Engineer: Which surface of the target does the binder cover?

Analyst: It covers a patch of dynein light chain from hard ticks (Ixodidae) formed mostly by beta strands and their adjoining loops. All the structures and outcomes here are computed from models of the interface, with nothing measured.

Engineer: The target sequence is: MSDRKAVIKNADMSEEMQQDAVDVATQALEKYNIEKDIAAYIKKEFDKKYNPTWHCIVGRNFGSYVTHETKHFIYFYLGQVAILLFKSG

The starting design, a 90-residue minibinder, is: SDLREVAEVELAGVRARVLAGRDEDDPDLAIIEFDLTFPDGEEQTVIVLMKLSRIDAGDTWVFTNPDLDDPELPRRVLREARRVARELAQ

Computed backbone of the complex, before any changes:
Amino acid sequence: MSDRKAVIKNADMSEEMQQDAVDVATQALEKYNIEKDIAAYIKKEFDKKYNPTWHCIVGRNFGSYVTHETKHFIYFYLGQVAILLFKSG
Amino acid sequence: SDLREVAEVELAGVRARVLAGRDEDDPDLAIIEFDLTFPDGEEQTVIVLMKLSRIDAGDTWVFTNPDLDDPELPRRVLREARRVARELAQ
């Protein structure tokens, strides 16, 4: 159940923060089934720990165009779910 | 979830259904979804996240879907996204 494989596709983020993103996303997937709720959980945890304002998209098959603060962007898969997490503002 | 269809356009030969709204938690954030249909029938979704306060700021954009090989399509998507964002900002 918690053996989802993390695959970092693109990151501009410290290794410690990348691991934290994977850990928080894992917690979110264990708690919620709806992609919007998963994204909201991840965003809220990162706003608390690393200051506002974070944005998060969770889905299975999407592309995105975003701008982000330096060292505050990660795009990764956790199992079959793609997660975009970045800070802007 | 509360995005509404605001346009149907053609962008670089690709048909686009455009849906848009503001983020519930950050009303300065526009969420603009492009449901793309390519000439061969392939479909793809692209989501643009744009701050309404930064529509014309000259920001550098990160593109997370490398399978879009046509460099013209991202430019047309961003141009349309700005147009839509300006309407949302009114």
């Amino acid at each position: 159940m918690s053996d989802r494989k993390a695959v970092i596709k693109n990151a501009d983020m410290s290794e410690e923060m990348q691991q934290d993103a994977v850990d928080v996303a894992t917690q979110a997937l264990e708690k919620y089934n709806i992609e919007k709720d998963i994204a909201a959980y991840i965003k809220k945890e990162f706003d608390k720990k690393y200051n506002p304002t974070w944005h998060c998209i969770v889905g299975r098959n999407f592309g995105s165009y975003v701008t982000h603060e330096t060292k505050h962007f990660i795009y990764f898969y956790l199992g079959q779910v793609a997660i975009l997490l970045f800070k802007s503002g | 979830s509360d995005l509404r269809e605001v346009a149907e356009v053609e962008l670089a030969g690709v048909r686009a259904r455009v849906l848009a709204g503001r983020d519930e938690d950050d009303p300065d954030l526009a969420i603009i979804e492009f449901d793309l249909t390519f000439p061969d029938g392939e479909e793809q979704t692209v989501i643009v996240l744009m701050k309404l306060s930064r529509i014309d700021a000259g920001d550098t954009w990160v593109f997370t879907n490398p399978d879009l090989d046509d460099p013209e399509l991202p430019r047309r998507v961003l141009r349309e996204a700005r147009r839509v964002a300006r309407e949302l900002a009114q």

What happens with D59I+V62E?

Analyst: Binder D59 is in a loop and V62 in strand 5. The starting design has no reliable placement on the target, so neither has contacts to describe. The variant is a predicted loss, and its placement is uncertain too, which leaves the cause open.

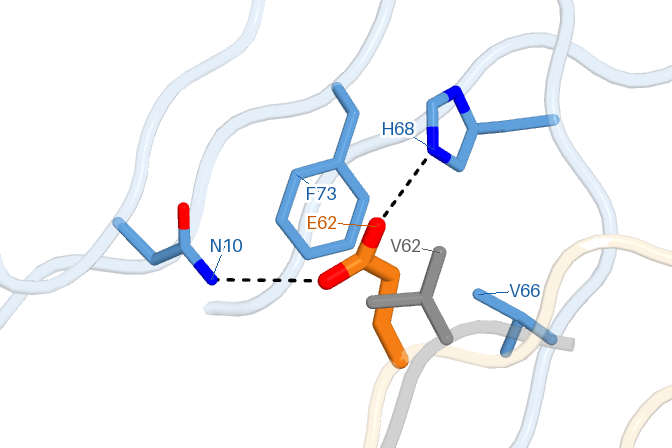
V62E is shown with target N10, V66, H68 and F73, the old side chain in gray, the new one in orange and target residues in blue. Dashes in these pictures mark polar contacts in a single prediction; only those that persist from model to model count as bonds in the text.

Engineer: And T60V in the starting design?

Analyst: This swaps a hydroxyl for a methyl at a strand 5 position with no established partner. It is predicted to weaken binding, and no dependable contacts emerge to say why.

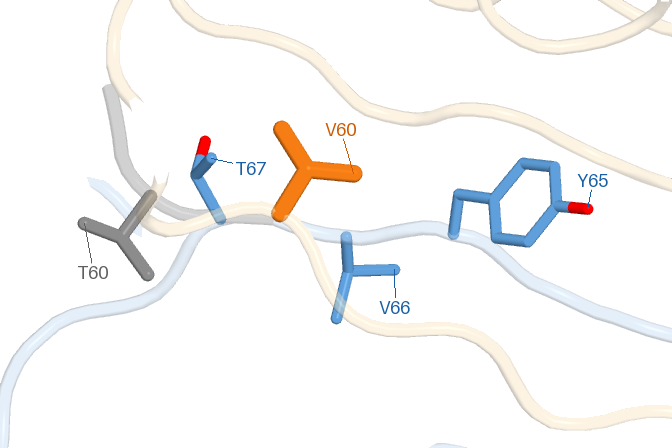
T60V is shown with target Y65, V66 and T67.

Engineer: What about D26Q+T60Y+F63Y?

Analyst: A loop loses an acid and strand 5 takes two tyrosines, all at positions with unknown contacts. Together they are predicted to diminish binding. The binder's position stays unresolved.

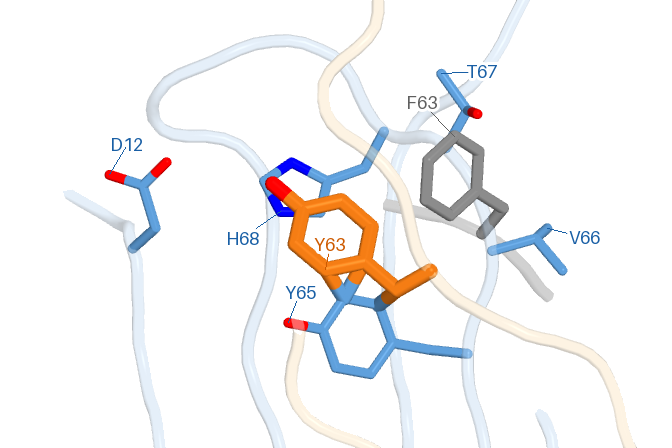
F63Y is shown with target D12, Y65, V66, T67 and H68, the old binder overlaid on the new pose.

Engineer: How does L29Y+T64L fare?

Analyst: Binder L29 in strand 3 becomes aromatic and the loop residue T64 becomes hydrophobic, with no partners assigned to either beforehand. The pair is predicted to be damaging, though the complex is too uncertain to supply a reason.

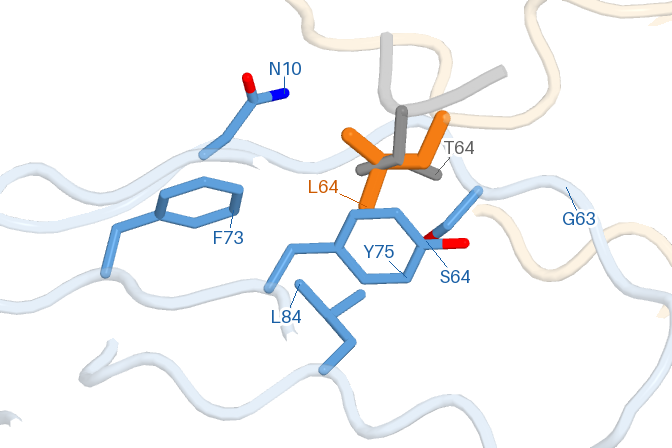
T64L is shown with target N10, G63, S64, F73, Y75 and L84.

Engineer: And V62Y+N65L+V77Y?

Analyst: These sit in strand 5, the following loop and helix 1, where the original contacts are undefined. The result is a predicted loss. The added aromatic and hydrophobic surface brings no settled binding mode.

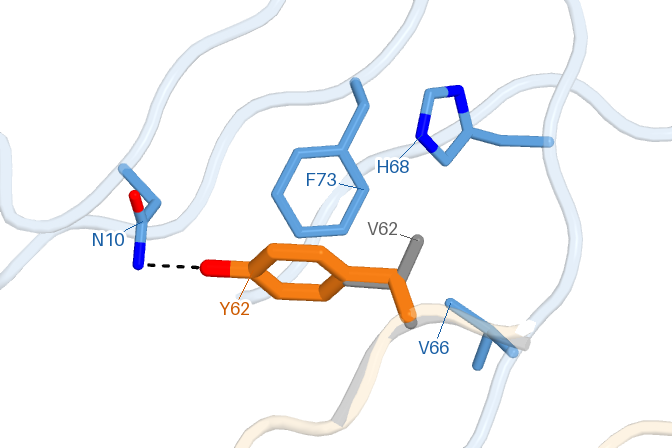
V62Y is shown with target N10, V66, H68 and F73.

Engineer: What does V62F+F63Y do?

Analyst: It adds a ring and a hydroxyl to neighbouring strand 5 residues, neither with known partners. This is predicted to weaken binding, and where the binder sits remains unclear.

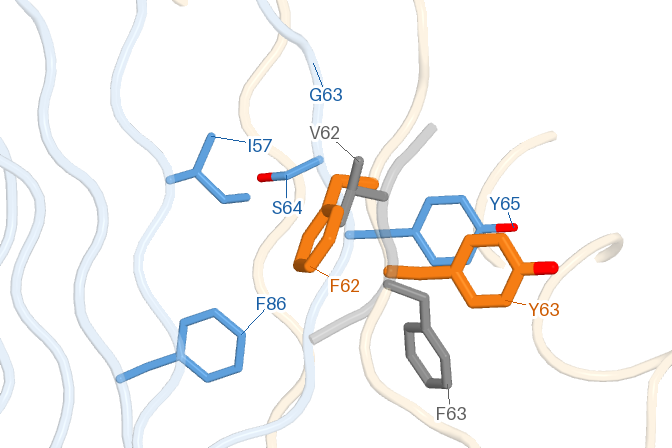
V62F+F63Y is shown with target I57, G63, S64, Y65 and F86, the old binder overlaid on the new pose.

Engineer: What about I47L+L68I?

Analyst: Binder I47 in strand 4 and L68 in a loop, both without assignable contacts, change only their branching. The pair is predicted to be tolerated, with essentially no change. Placement is still doubtful, and the substitutions are not kept.

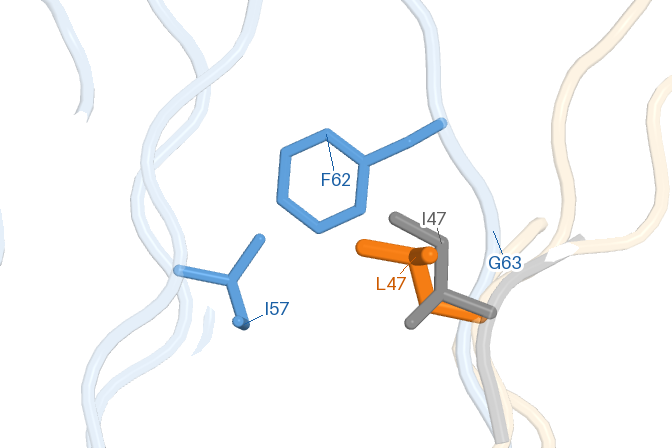
I47L is shown with target I57, F62 and G63.

Engineer: And D26E+L49R+N65D?

Analyst: These lengthen one loop acid, put a positive charge on strand 4 and add an acid to another loop. What the old residues touch is unknown. The variant is predicted to diminish binding, with no trustworthy interface to interpret, so the starting design is still the running best.

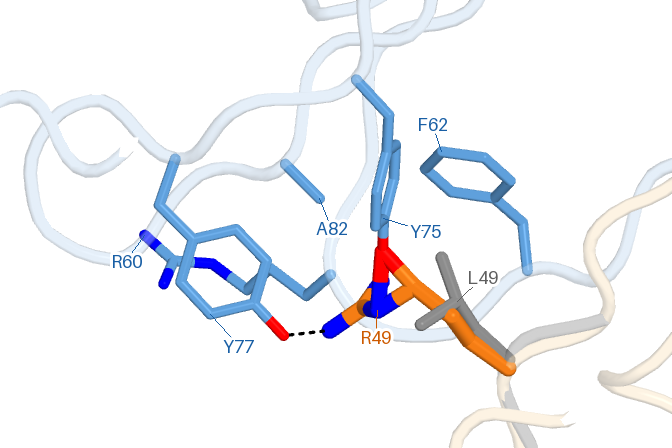
L49R is shown with target R60, F62, Y75, Y77 and A82, the old binder overlaid on the new pose.

Engineer: How does L49Y+G58R+D59Q fare?

Analyst: Binder L49 is in strand 4, and G58 and D59 are in the loop before strand 5, all without defined partners. This is a predicted gain, and the variant becomes the running best.

The binder now has a credible position. Its Y49 rests against target H55, I57, V66 and F86, and forms backbone hydrogen bonds with target Y65 and T67. Binder Q59 lies against target Y65 and hydrogen bonds to the side chain and backbone of T67, which binder R58 only grazes. A broad ring on that largely hydrophobic patch, with an amide meeting a nearby hydroxyl, plausibly anchors the strand pairing. No single substitution can take the credit, however.

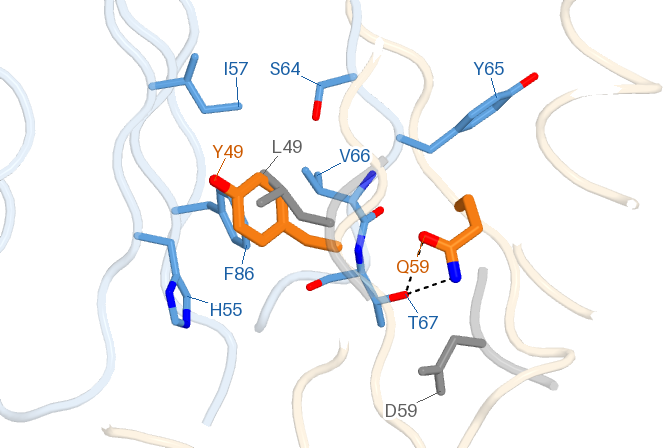
L49Y and D59Q are shown with target H55, I57, S64, Y65, V66, T67 and F86.

Engineer: What does Y49R+K51S do to that design?

Analyst: Both are in strand 4, where binder Y49 covers the patch just described and K51 hydrogen bonds to the backbone of target S88. The pair is predicted to be damaging and is dropped. The binder no longer has a reliable placement. Charged arginine probably suits the hydrophobic patch poorly, and serine may be too short to reach target S88, but the two effects cannot be separated.

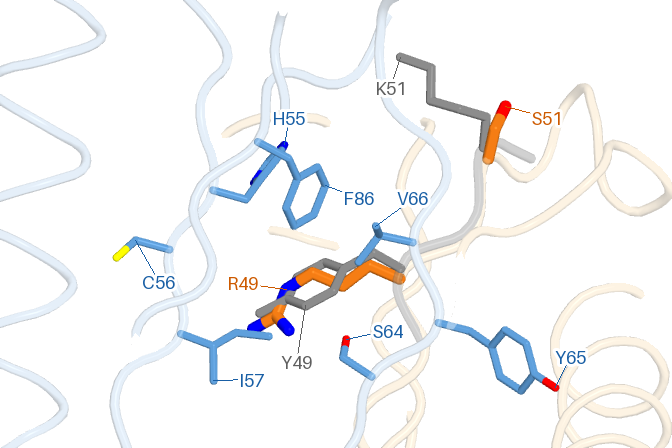
Y49R+K51S is shown with target H55, C56, I57, S64, Y65, V66 and F86.

Engineer: And T60V on the running best?

Analyst: Binder T60 in strand 5 pairs its backbone with target V66 and leans on target F73. The substitution is predicted to boost binding greatly, and it is carried forward.

V60 keeps the same contacts. Valine has nearly the shape of threonine without the hydroxyl, so it likely sits more comfortably against the nonpolar ring of target F73. Elsewhere, binder F63 loses its contact with target G63, and binder T64 its backbone hydrogen bond to target Y77, so the contacts alone do not account for the size of the gain. The same substitution is a predicted loss in the starting design, which suggests it helps only once the strand is held in place.

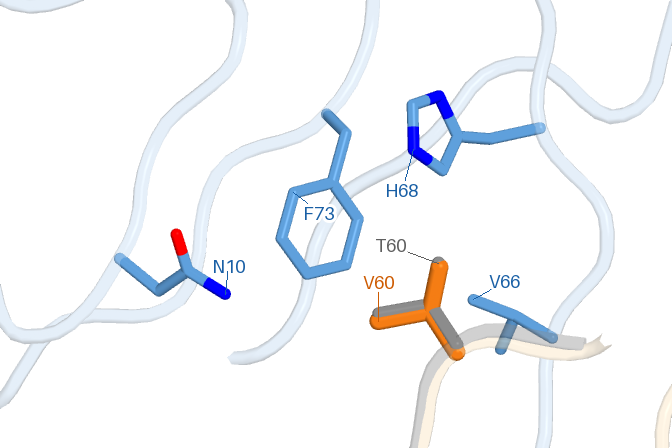
T60V is shown with target N10, V66, H68 and F73.

Engineer: What about I32V+Q44N+L78Y?

Analyst: Binder I32 in strand 3 has no consistent contact with the target. Q44 in strand 4 touches target N61, and L78 in helix 1 rests on target Y65. The variant is a large predicted loss and is set aside.

Binder V32 still lacks a steady partner, and Y78 still meets target Y65. N44 stays against target N61 and adds a hydrogen bond to the backbone of target F62, while binder E43 loses its backbone hydrogen bond to N61. These changes do not reveal which substitution is responsible.

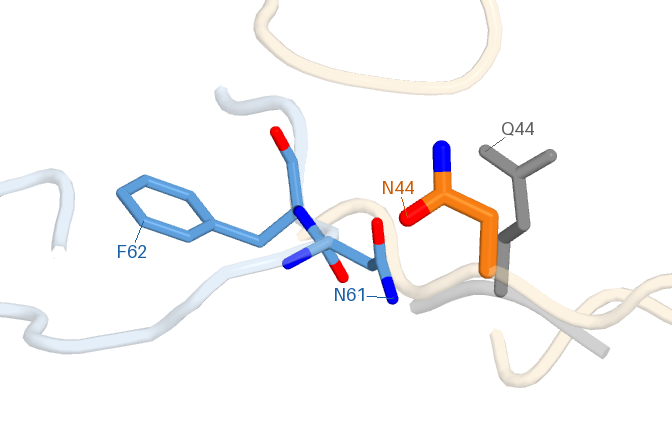
Q44N is shown with target N61 and F62.

Engineer: And L78Y alone?

Analyst: Binder L78 supplies an aliphatic contact from the helix to target Y65. Tyrosine there is predicted to weaken binding sharply, so leucine stays. The binder's placement becomes uncertain, perhaps because the larger, rigid ring fits poorly between the helix and target Y65. This substitution could be enough to explain the previous variant's loss.

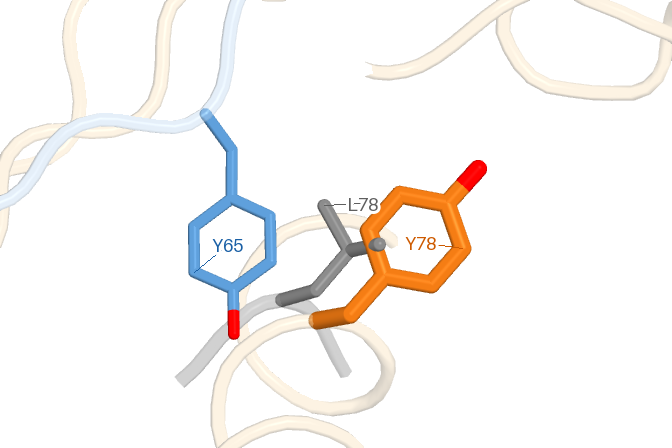
L78Y is shown with target Y65.

Engineer: How does E42S+Q44N fare?

Analyst: In strand 4, binder E42 only brushes target N61, while Q44 sits against it. The pair is predicted to strengthen binding and joins the running best.

Binder S42 makes no lasting contact. N44 stays against target N61 and now hydrogen bonds to it and to the backbone of target F62. Binder T64 regains its backbone bond to target Y77, while Q59 loses its bond to the backbone of target T67. The shorter amide may be better placed for these polar groups, although removing the charge at position 42 could also contribute.

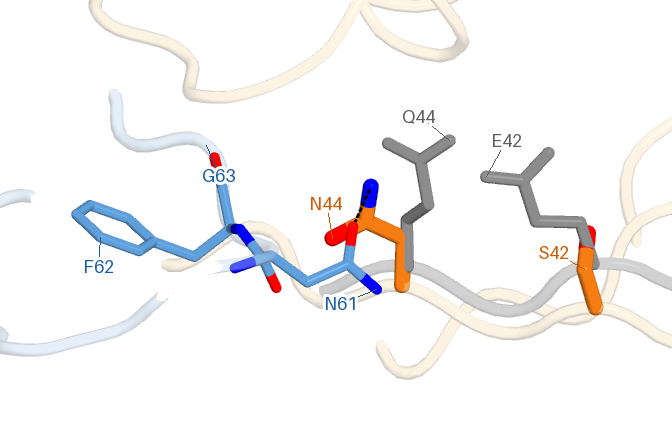
E42S+Q44N is shown with target N61, F62 and G63.

Engineer: What does L29A+N44Q do?

Analyst: Binder L29 in strand 3 lies against target H55 and S88, and N44 makes those hydrogen bonds to target N61 and F62. The pair is predicted to be severely damaging and is not kept.

Binder A29 has no consistent target contact, and Q44 retains only a hydrogen bond to target N61. Binder T64 also loses its bond to target Y77. Other contacts appear: binder D25 forms a salt bridge with target K43, Q59 bonds to the backbone of target T67, and V62 meets target F73. They apparently cannot make up for the missing leucine surface and the longer amide, whose separate costs are unknown.

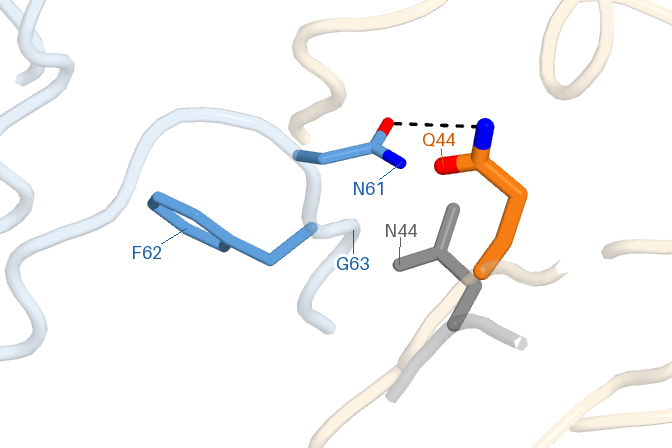
N44Q is shown with target N61, F62 and G63.

Engineer: And L78Y with S42 and N44 in place?

Analyst: Binder L78 rests on target Y65 in this design as well. The outcome is a large predicted loss, leaving the running best unchanged. Y78 still touches target Y65, so a missing contact is not the explanation. A poor fit for the bulkier, more polar side chain remains a reasonable inference.

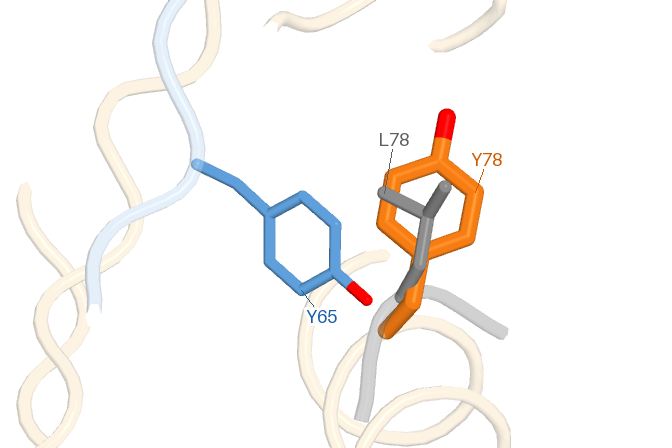
L78Y is shown beside target Y65.

Engineer: Which design is best overall?

Analyst: The one carrying E42S+Q44N+L49Y+G58R+D59Q+T60V, a large predicted gain over the start with a confidently modelled interface. Its sequence is: SDLREVAEVELAGVRARVLAGRDEDDPDLAIIEFDLTFPDGSENTVIVYMKLSRIDARQVWVFTNPDLDDPELPRRVLREARRVARELAQ

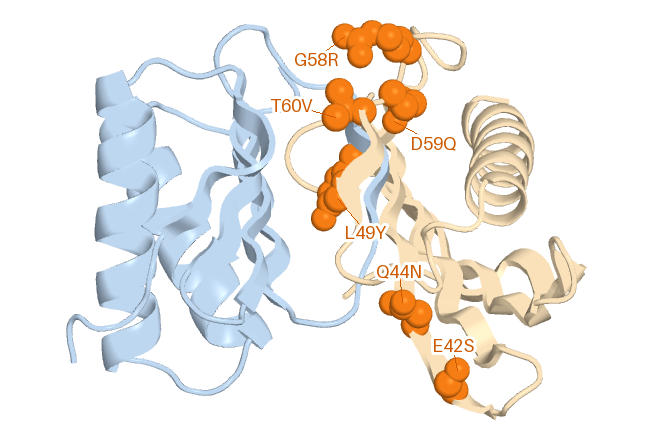
The whole final complex is shown with the target in pale blue, the binder in pale orange and side chains that differ from the start as orange spheres.

Engineer: What does this target want from a binder?

Analyst: The predictions favor backbone pairing along the target stretch from F62 to V66. Binder T45, I47 and Y49 pair with target G63 and Y65, while binder V60, V62 and T64 pair with target V66, S64 and F62.

Around that framework, they favor hydrophobic side chains of matched size. The clearest cases are valine at binder position 60 against target F73, once the binder is seated, and leucine at 78 against target Y65. Combined substitutions also support tyrosine at 49 over target H55, I57, V66 and F86, and leucine at 29 against target H55 and S88. With the same caveat, they point to amides at either end of the paired stretch: asparagine at 44 for target N61 and F62, and glutamine at 59 for target T67.

The predictions argue most firmly against tyrosine at binder position 78. They also disfavor Y49R+K51S, which puts a charge in place of the ring on the hydrophobic patch, and L29A+N44Q, which gives up close packing despite adding contacts elsewhere.